The starting design was a nanobody modelled against a DUF2794 domain-containing protein from Alphaproteobacteria. Its CDR2 and framework lay along a target helix, while CDR3 reached acidic residues on a neighbouring strand. All structures and binding effects described here were computed, and none was measured.

Target: MQLIKSKAINYNDKDKVFFSKKELQIILQLYSKQVSCGTCRDYSIDNIKKKAVFSFFKSTFDKPLFQIEKKKDAKNILSFQFNLTYKQKIIETNVSITKILRRLDKRFEFFNKNKKG

Starting nanobody: QVQLQESGGGLVQPGGSLRLSCAASGRITGGFTPSWFRQAPGKEREFVAVAIFSYGFDFYADSVQGRFTVSRDDAKNTVYLQMNSLKPEDTAVYYCAIRVRRSAGGLFRYWGQGTQVTVSA

Folding the sequences together gives this model.
């Protein structure tokens, strides 16, 4: 299988998907804000099933509140798509992580208005 | 099962340095992303730093950027937080945390007990 690179990907596993450093930077900035607001307590980053997944947790031992999934399009190997998941249901799909994060930020604004923090 | 133990806290003058350690009992395998949090009395817990060693990527909260550094010693199964140029506002209990995927399909979150850092003139 020929390695086709569009970003700095771990070339030891051609099927694995990783967030880029820039993607992680902006995701973690939003996460850090939500910790300070008391909305999120924990997170996880997983590279499984040909996806990269960032999970936001409201409290210990809960299911993820939100998840951002990055996966490769099998029919377009130069493209990635991102899914935003709320309570295990996809609520947004986009090729732009910025649009995904904008949607997620709006969801967090809603949560923050409905709690005493 | 993984257990975490933080150490290295103490009393230090402003401008001083401390190195915190987070020792894990048990094996830490792929997907492990140790992170540091802190909490001052009466405040929400604050995210401090994470090292994602598989990516060669570190992230720091703005309040500590340029002063704190995460590292590890693979032989000791230990993660470190080097804290330099400490300020009174860094006073807090510091926690190490990880999430580990269990073979039964659940994610387990482990927090250490915390270690007190006090920065006072």
């Amino acid at each position: 299988m020929q390695l086709i690179k569009s970003k700095a990907i771990n070339y030891n596993d051609k099927d694995k998907v990783f967030f880029s450093k820039k993607e992680l930077q902006i995701i973690l900035q939003l996460y850090s804000k939500q910790v300070s607001c008391g909305t999120c307590r924990d997170y996880s980053i997983d590279n499984i099933k040909k996806k990269a997944v960032f999970s936001f947790f409201k409290s210990t031992f809960d299911k993820p509140l939100f998840q951002i999934e990055k996966k490769k399009d099998a029919k377009n190997i130069l493209s990635f798509q991102f899914n935003l998941t709320y309570k295990q249901k996809i609520i947004e799909t986009n090729v732009s992580i910025t649009k995904i994060l904008r949607r997620l930020d709006k969801r967090f604004e809603f949560f923050n208005k409905n709690k005493k923090g | 099962q993984v257990q975490l133990q933080e150490s290295g806290g103490g009393l230090v003058q402003p401008g001083g340095s401390l190195r915190l350690s987070c020792a894990a009992s048990g094996r830490i395998t792929g997907g492990f992303t140790p992170s540091w949090f802190r909490q001052a009395p009466g405040k929400e817990r604050e995210f401090v730093a994470v090292a994602i060693f598989s990516y060669g990527f570190d992230f720091y909260a703005d309040s500590v950027q340029g002063r704190f550094t995460v590292s590890r010693d693979d032989a000791k199964n230990t993660v470190y937080l080097q804290m330099n140029s400490l300020k009174p506002e860094d006073t807090a209990v510091y926690y190490c945390a990880i999430r580990v995927r269990r073979s039964a399909g659940g994610l387990f979150r482990y927090w250490g007990q915390g270690t007190q850092v006090t920065v006072s003139a």

Numbering runs sequentially along each chain, without an antibody scheme. Mutations always belong to the binder, and each design was compared with its parent, the best design up to that point.

The first design put phenylalanine in place of Thr33 and tyrosine in place of Ser35, both of which grazed target Tyr43. It ranked far lower. Tyr35 hydrogen-bonded to target Asp42, but Phe33 found no steady partner and the binder shifted, perhaps to accommodate the rings.

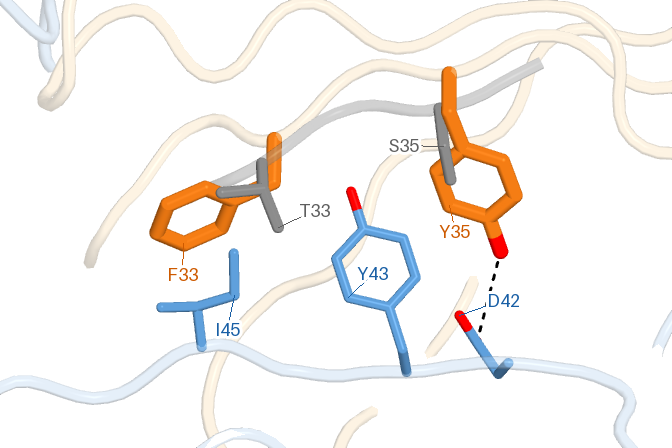
Tyr35 and Phe33 near target Asp42, Tyr43 and Ile45, with old side chains gray, new ones orange and target residues blue. Dashes in these pictures mark polar contacts in a single prediction; the description keeps to bonds found in a majority of the models.

Next came proline in place of Ile52, tryptophan for Tyr55, glycine for Arg99 and phenylalanine for Arg101. Ile52 had touched target Ile45, Tyr55 had met target Phe18, Phe19, Leu24 and Asn47, and the arginines had paired with target Asp42 and Asp46, respectively. Predicted binding was far worse, with no reliable placement. Losing both salt bridges plausibly contributed.

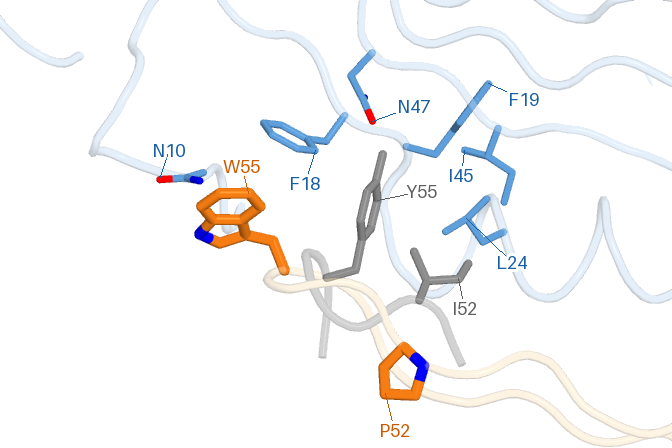
Trp55 and Pro52 overlaid on the parent's pose, near target Phe18, Leu24 and Ile45.

Another design substituted tyrosine for Arg99 and glutamine for Arg101. It added lysine in place of Phe57, which lay against the target helix, and valine for Leu107, which touched the target's own Phe57. The modelled interface deteriorated sharply. No dependable pose emerged, possibly because charge pairing and hydrophobic packing suffered together.

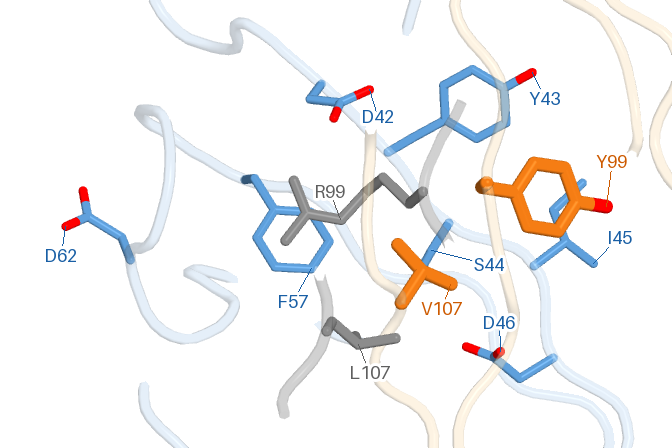
Tyr99 and Val107 overlaid on the parent's pose, near target Asp42, Tyr43 and Phe57.

Tryptophan in place of Phe57 and valine for Phe59 altered the rings covering the target helix from Lys21 to Gln29, alongside valine for the salt-bridging Arg101 and phenylalanine for Leu107. This ranked lower. The binder slid, Trp57 reached only target Ser20 and Lys21, and the Asp46 bridge vanished, suggesting a poorer fit on both surfaces.

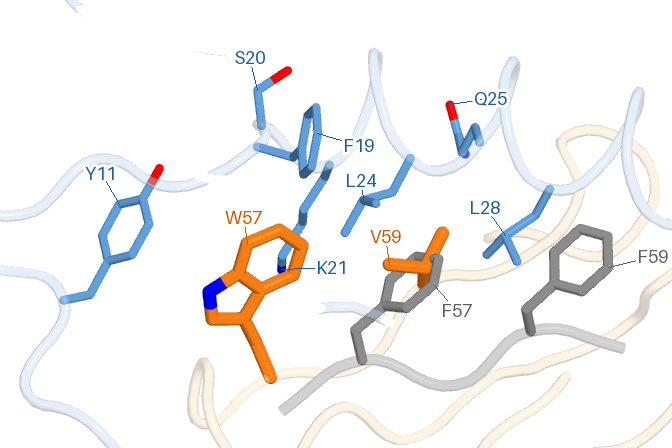
Trp57 and Val59 beside target Ser20, Lys21, Leu24 and Leu28.

Lysine in place of Arg99 and threonine for Arg109 changed the residues paired with target Asp42. With them came aspartate for Thr33, near target Tyr43, and tyrosine for the helix-facing Phe57. The ranking held about level. Lys99 kept a salt bridge and Thr109 hydrogen-bonded to Asp42, so arginine seemed dispensable at both positions.

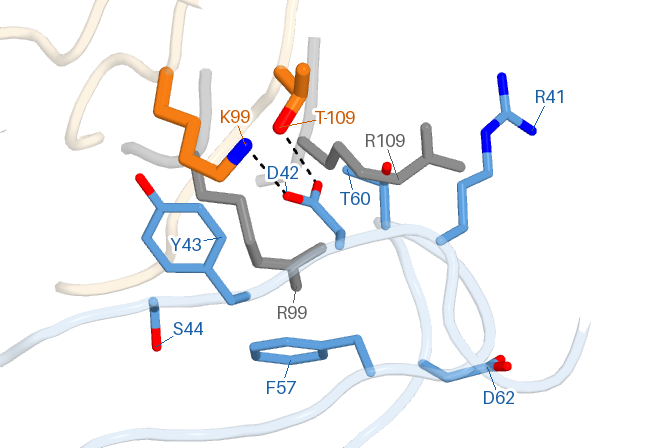
Lys99 and Thr109 around target Asp42 and Tyr43.

Leucine then went in place of Ile52, which rested on target Ile45, and threonine replaced Asp58, which had no steady partner. The modelled interface improved, making this the parent. Leu52 made only light contacts, but the binder resettled, with Ile28 against target Leu3, Tyr55 against target Ile9, and Ser54 bonded backbone to backbone with Ile9. The gain may have come from this repositioning.

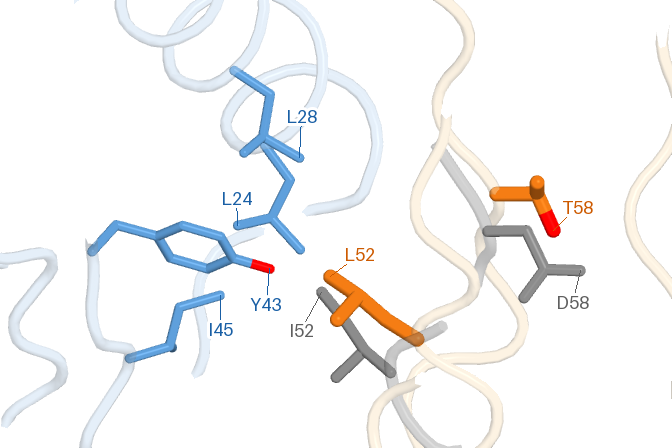
The Leu52 and Thr58 mutations, with target Leu24, Tyr43 and Ile45.

Proline in place of Gly31 and arginine for Ser35 changed residues brushing target Ser6 and Tyr43, together with tyrosine for Phe57 on the helix and isoleucine for Arg101, the partner of target Asp46. The design ranked far lower and could not be placed reliably. Tyr57 had been tolerated earlier, so suspicion fell on the other mutations.

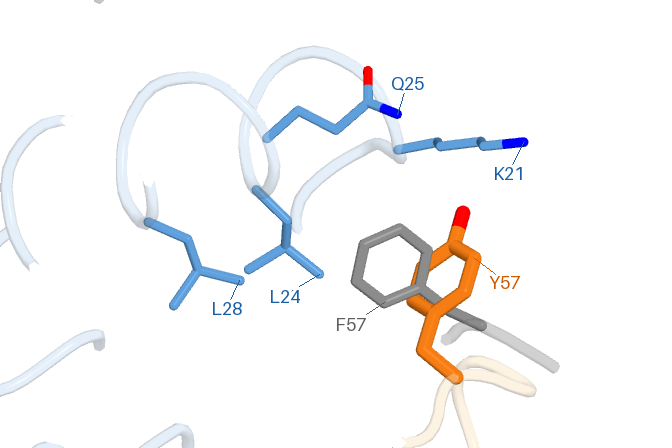
Tyr57 beside target Lys21, Leu24, Gln25 and Leu28.

Lysine was tried again in place of Arg99, which engaged target Asp42, Tyr43 and Ser44, with arginine for the non-contacting Val100. Predicted binding barely changed. Lys99 touched Asp42 without a salt bridge, while Arg100 found no partner.

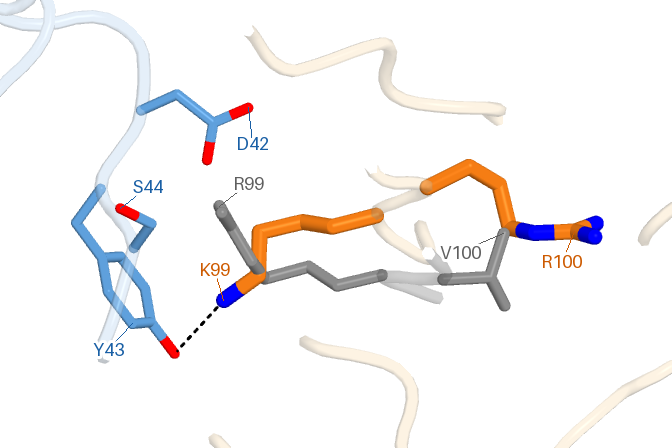
The Lys99 and Arg100 mutations, with target Asp42, Tyr43 and Ser44.

Aspartate in place of Gly30 and histidine for Gly31, which skimmed target Ile4 and Ser6, accompanied isoleucine for Phe59, which spanned target Gln25 to Ser32. The modelled interface deteriorated greatly. Ile59 moved toward target Lys21 and binder Phe47 lost target Val35, suggesting that the binder had slipped along the helix.

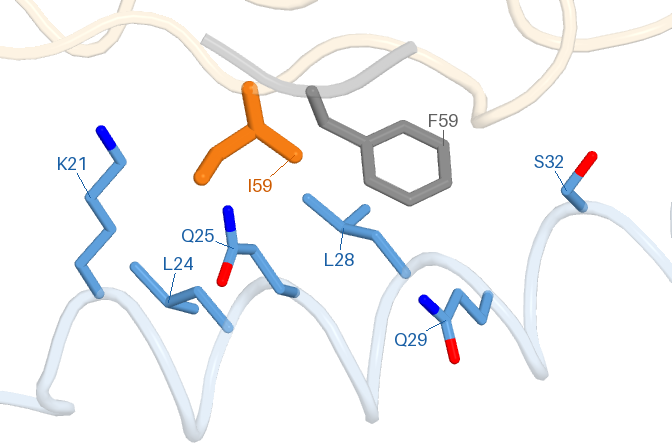
Ile59 along the target helix from Lys21 to Ser32.

Lysine in place of Arg99 and threonine for Arg109, both at target Asp42 and Tyr43, returned with tyrosine for the non-contacting Phe53. This ranked higher and became the parent. Lys99 formed a salt bridge and Thr109 a hydrogen bond with Asp42, while Tyr53 made no steady contact. That pair had featured in a neutral design before, and the contacts did not explain the gain.

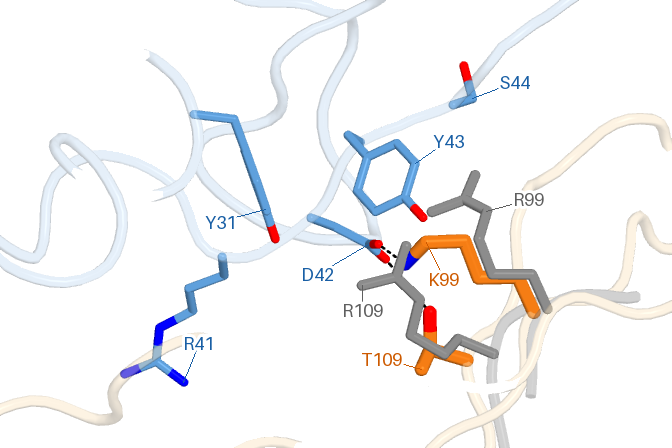
Lys99 and Thr109 beside target Arg41, Asp42 and Tyr43.

Glutamate in place of Lys99, the partner of target Asp42, was combined with methionine for Arg27 and proline for Thr33, which grazed target Met1 and Tyr43. The design was predicted to bind far worse and had no credible pose. Repulsion between Glu99 and Asp42 was a likely contributor.

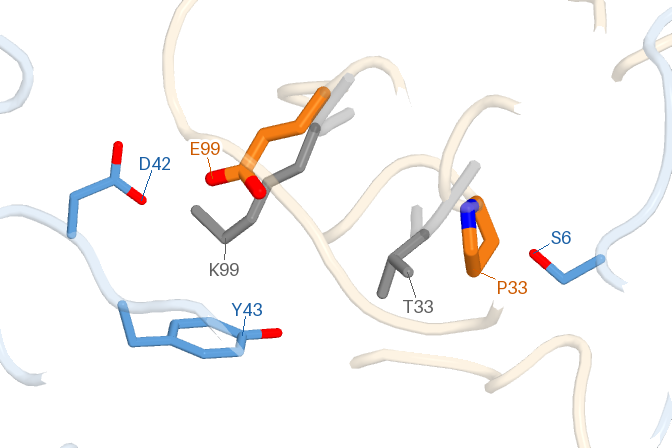
Glu99 and Pro33 overlaid on the parent's pose, near target Ser6, Asp42 and Tyr43.

Serine in place of Gly30, tyrosine for Phe32 and alanine for Ser54 changed residues touching target Ile4, Leu3 and Ile9, respectively. The ranking was essentially unchanged. Tyr32 still packed on Leu3, and Ala54 kept the Ile9 bond, which needed only backbone atoms.

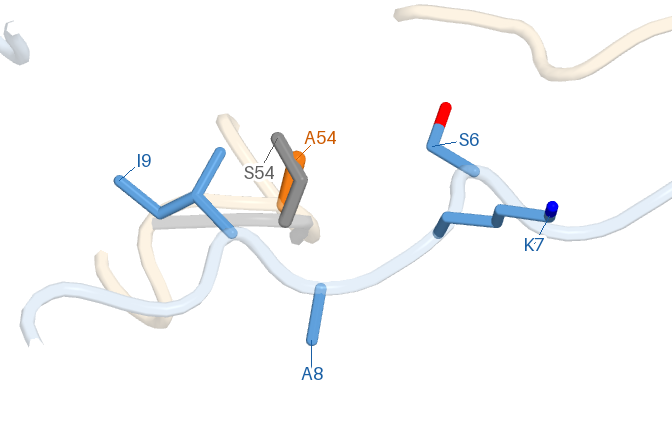
Ala54 beside target Ala8 and Ile9.

Serine in place of Gly30 and tyrosine for Phe32, at the target's N-terminal stretch, were also tried without the alanine. Again the ranking stayed level. Tyr32 only brushed target Leu3 and lost the backbone bond to Ser6, suggesting that these contacts mattered little.

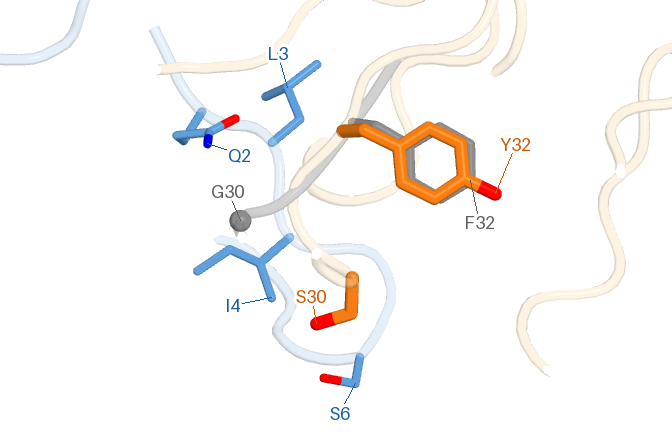
Tyr32 and Ser30 near target Leu3, Ile4 and Ser6.

Lysine in place of Gly26, phenylalanine for Arg27 and leucine for Gly31 replaced light contacts with the same stretch, while tyrosine replaced Lys99 at target Asp42. This ranked far lower. Tyr99 packed against Asp42 but could not offset its charge, and binder Ile28 left target Leu3. Either loss may have hurt.

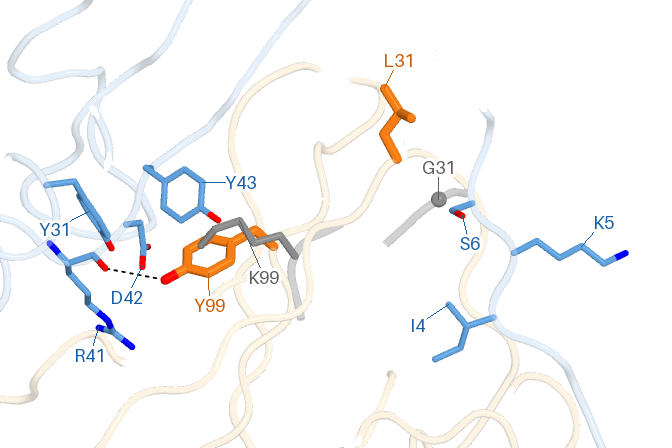
Tyr99 and Leu31 with target Ser6, Asp42 and Tyr43.

Threonine in place of Phe32 and proline for Ser54, at target Leu3 and Ile9, came with phenylalanine for Leu107, which touched target Ser44 and Phe57. The modelled interface was about as good as before. Thr32 hydrogen-bonded to Leu3, Pro54 kept the Ile9 bond, and Phe107 extended to target Asp42 and Thr60 without evident benefit.

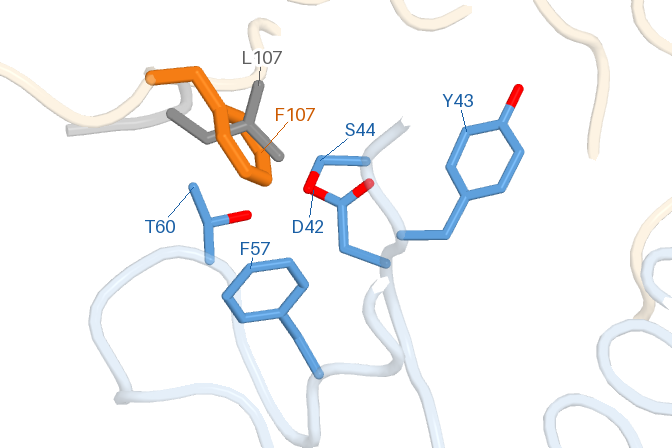
Phe107 among target Asp42, Ser44, Phe57 and Thr60.

Phenylalanine in place of Leu107 was then joined by aspartates for Thr33 and Gly56, which grazed target Tyr43 and Lys21, and glycine for the non-contacting Arg102. Predicted binding improved, and this became the parent. Phe107 again spread across the target's strands, Asp56 made a backbone hydrogen bond with Lys21, and Lys99 gained one to Tyr43's backbone. Added negative charge may also have suited this lysine-rich target, though no mutation was isolated.

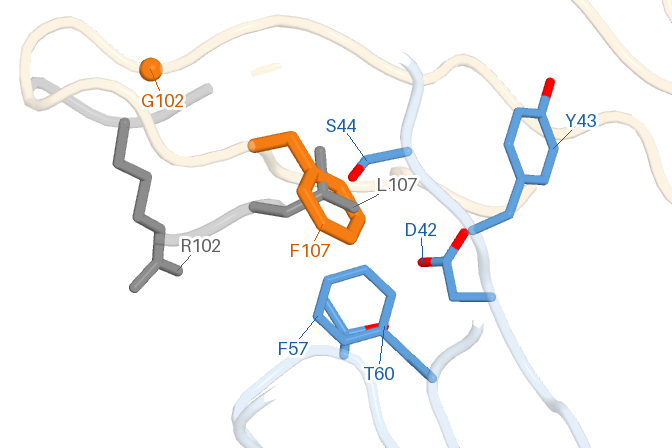
The Phe107 and Gly102 mutations, with target Asp42, Ser44, Phe57 and Thr60.

Tryptophan in place of Gly31, which skimmed target Ile4 through Ser6, was paired with isoleucine for Ser54, bonded to target Ile9. The design ranked about the same. Ile54 kept that bond and added packing, while Trp31 brushed Ile4, so bulk at position 31 was apparently tolerable.

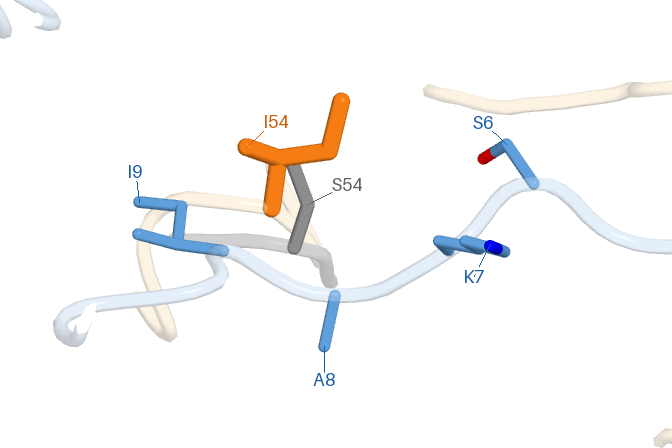
Ile54 beside target Ala8 and Ile9.

Lysine in place of Leu52, which rested on target Ile45, came with leucine for Tyr55, which met target Ile9, Leu24 and Asn47. The modelled interface deteriorated markedly. Leu55 touched only target Phe18, and the hydrogen bonds to Asn47 and Ile9 disappeared. A charge beside Ile45 and the missing tyrosine probably both fitted poorly.

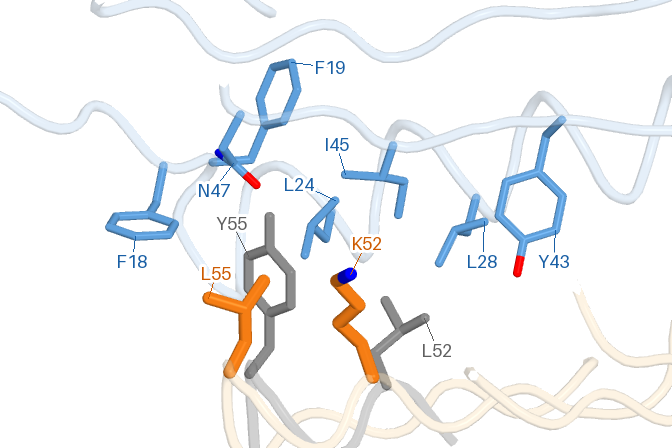
Leu55 and Lys52 near target Phe18, Leu24, Ile45 and Asn47.

The best design overall carried Asp33, Leu52, Tyr53, Asp56, Thr58, Lys99, Gly102, Phe107 and Thr109. It ranked far above the start, with a confidently modelled interface.

Final nanobody: QVQLQESGGGLVQPGGSLRLSCAASGRITGGFDPSWFRQAPGKEREFVAVALYSYDFTFYADSVQGRFTVSRDDAKNTVYLQMNSLKPEDTAVYYCAIKVRGSAGGFFTYWGQGTQVTVSA

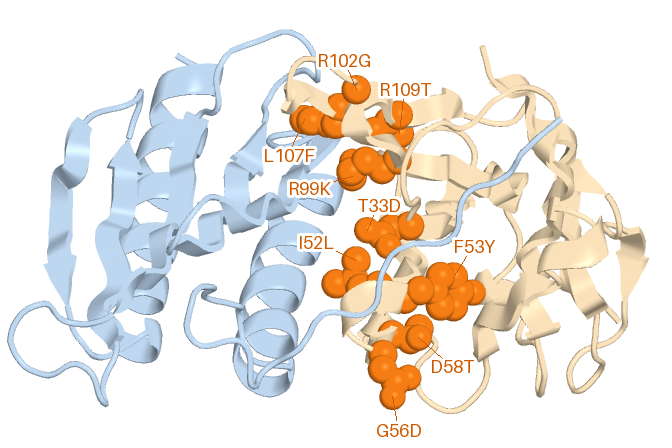
The final complex, with the target pale blue, the binder pale orange and side chains differing from the start as orange spheres.

For this target, the predictions favor aromatic cover of the helix from Lys21 to Val35, supplied by binder Phe37, Phe47, Phe57 and Phe59. They favor a hydrophobic residue at 52 against target Ile45, and Tyr55 to combine packing with a hydrogen bond to target Asn47. Target Asp42 and Asp46 are best met by lysine or arginine at 99 and arginine at 101. Threonine suffices at 109, leucine or phenylalanine suits 107, and position 54 accepts varied side chains because it bonds through its backbone.

Since mutations came in groups, the cautions are inferences. The predictions argue against removing the positive charge at 99 or 101, shrinking Phe59 or Tyr55, putting lysine at 52 or 57, and crowding position 35 with a large side chain.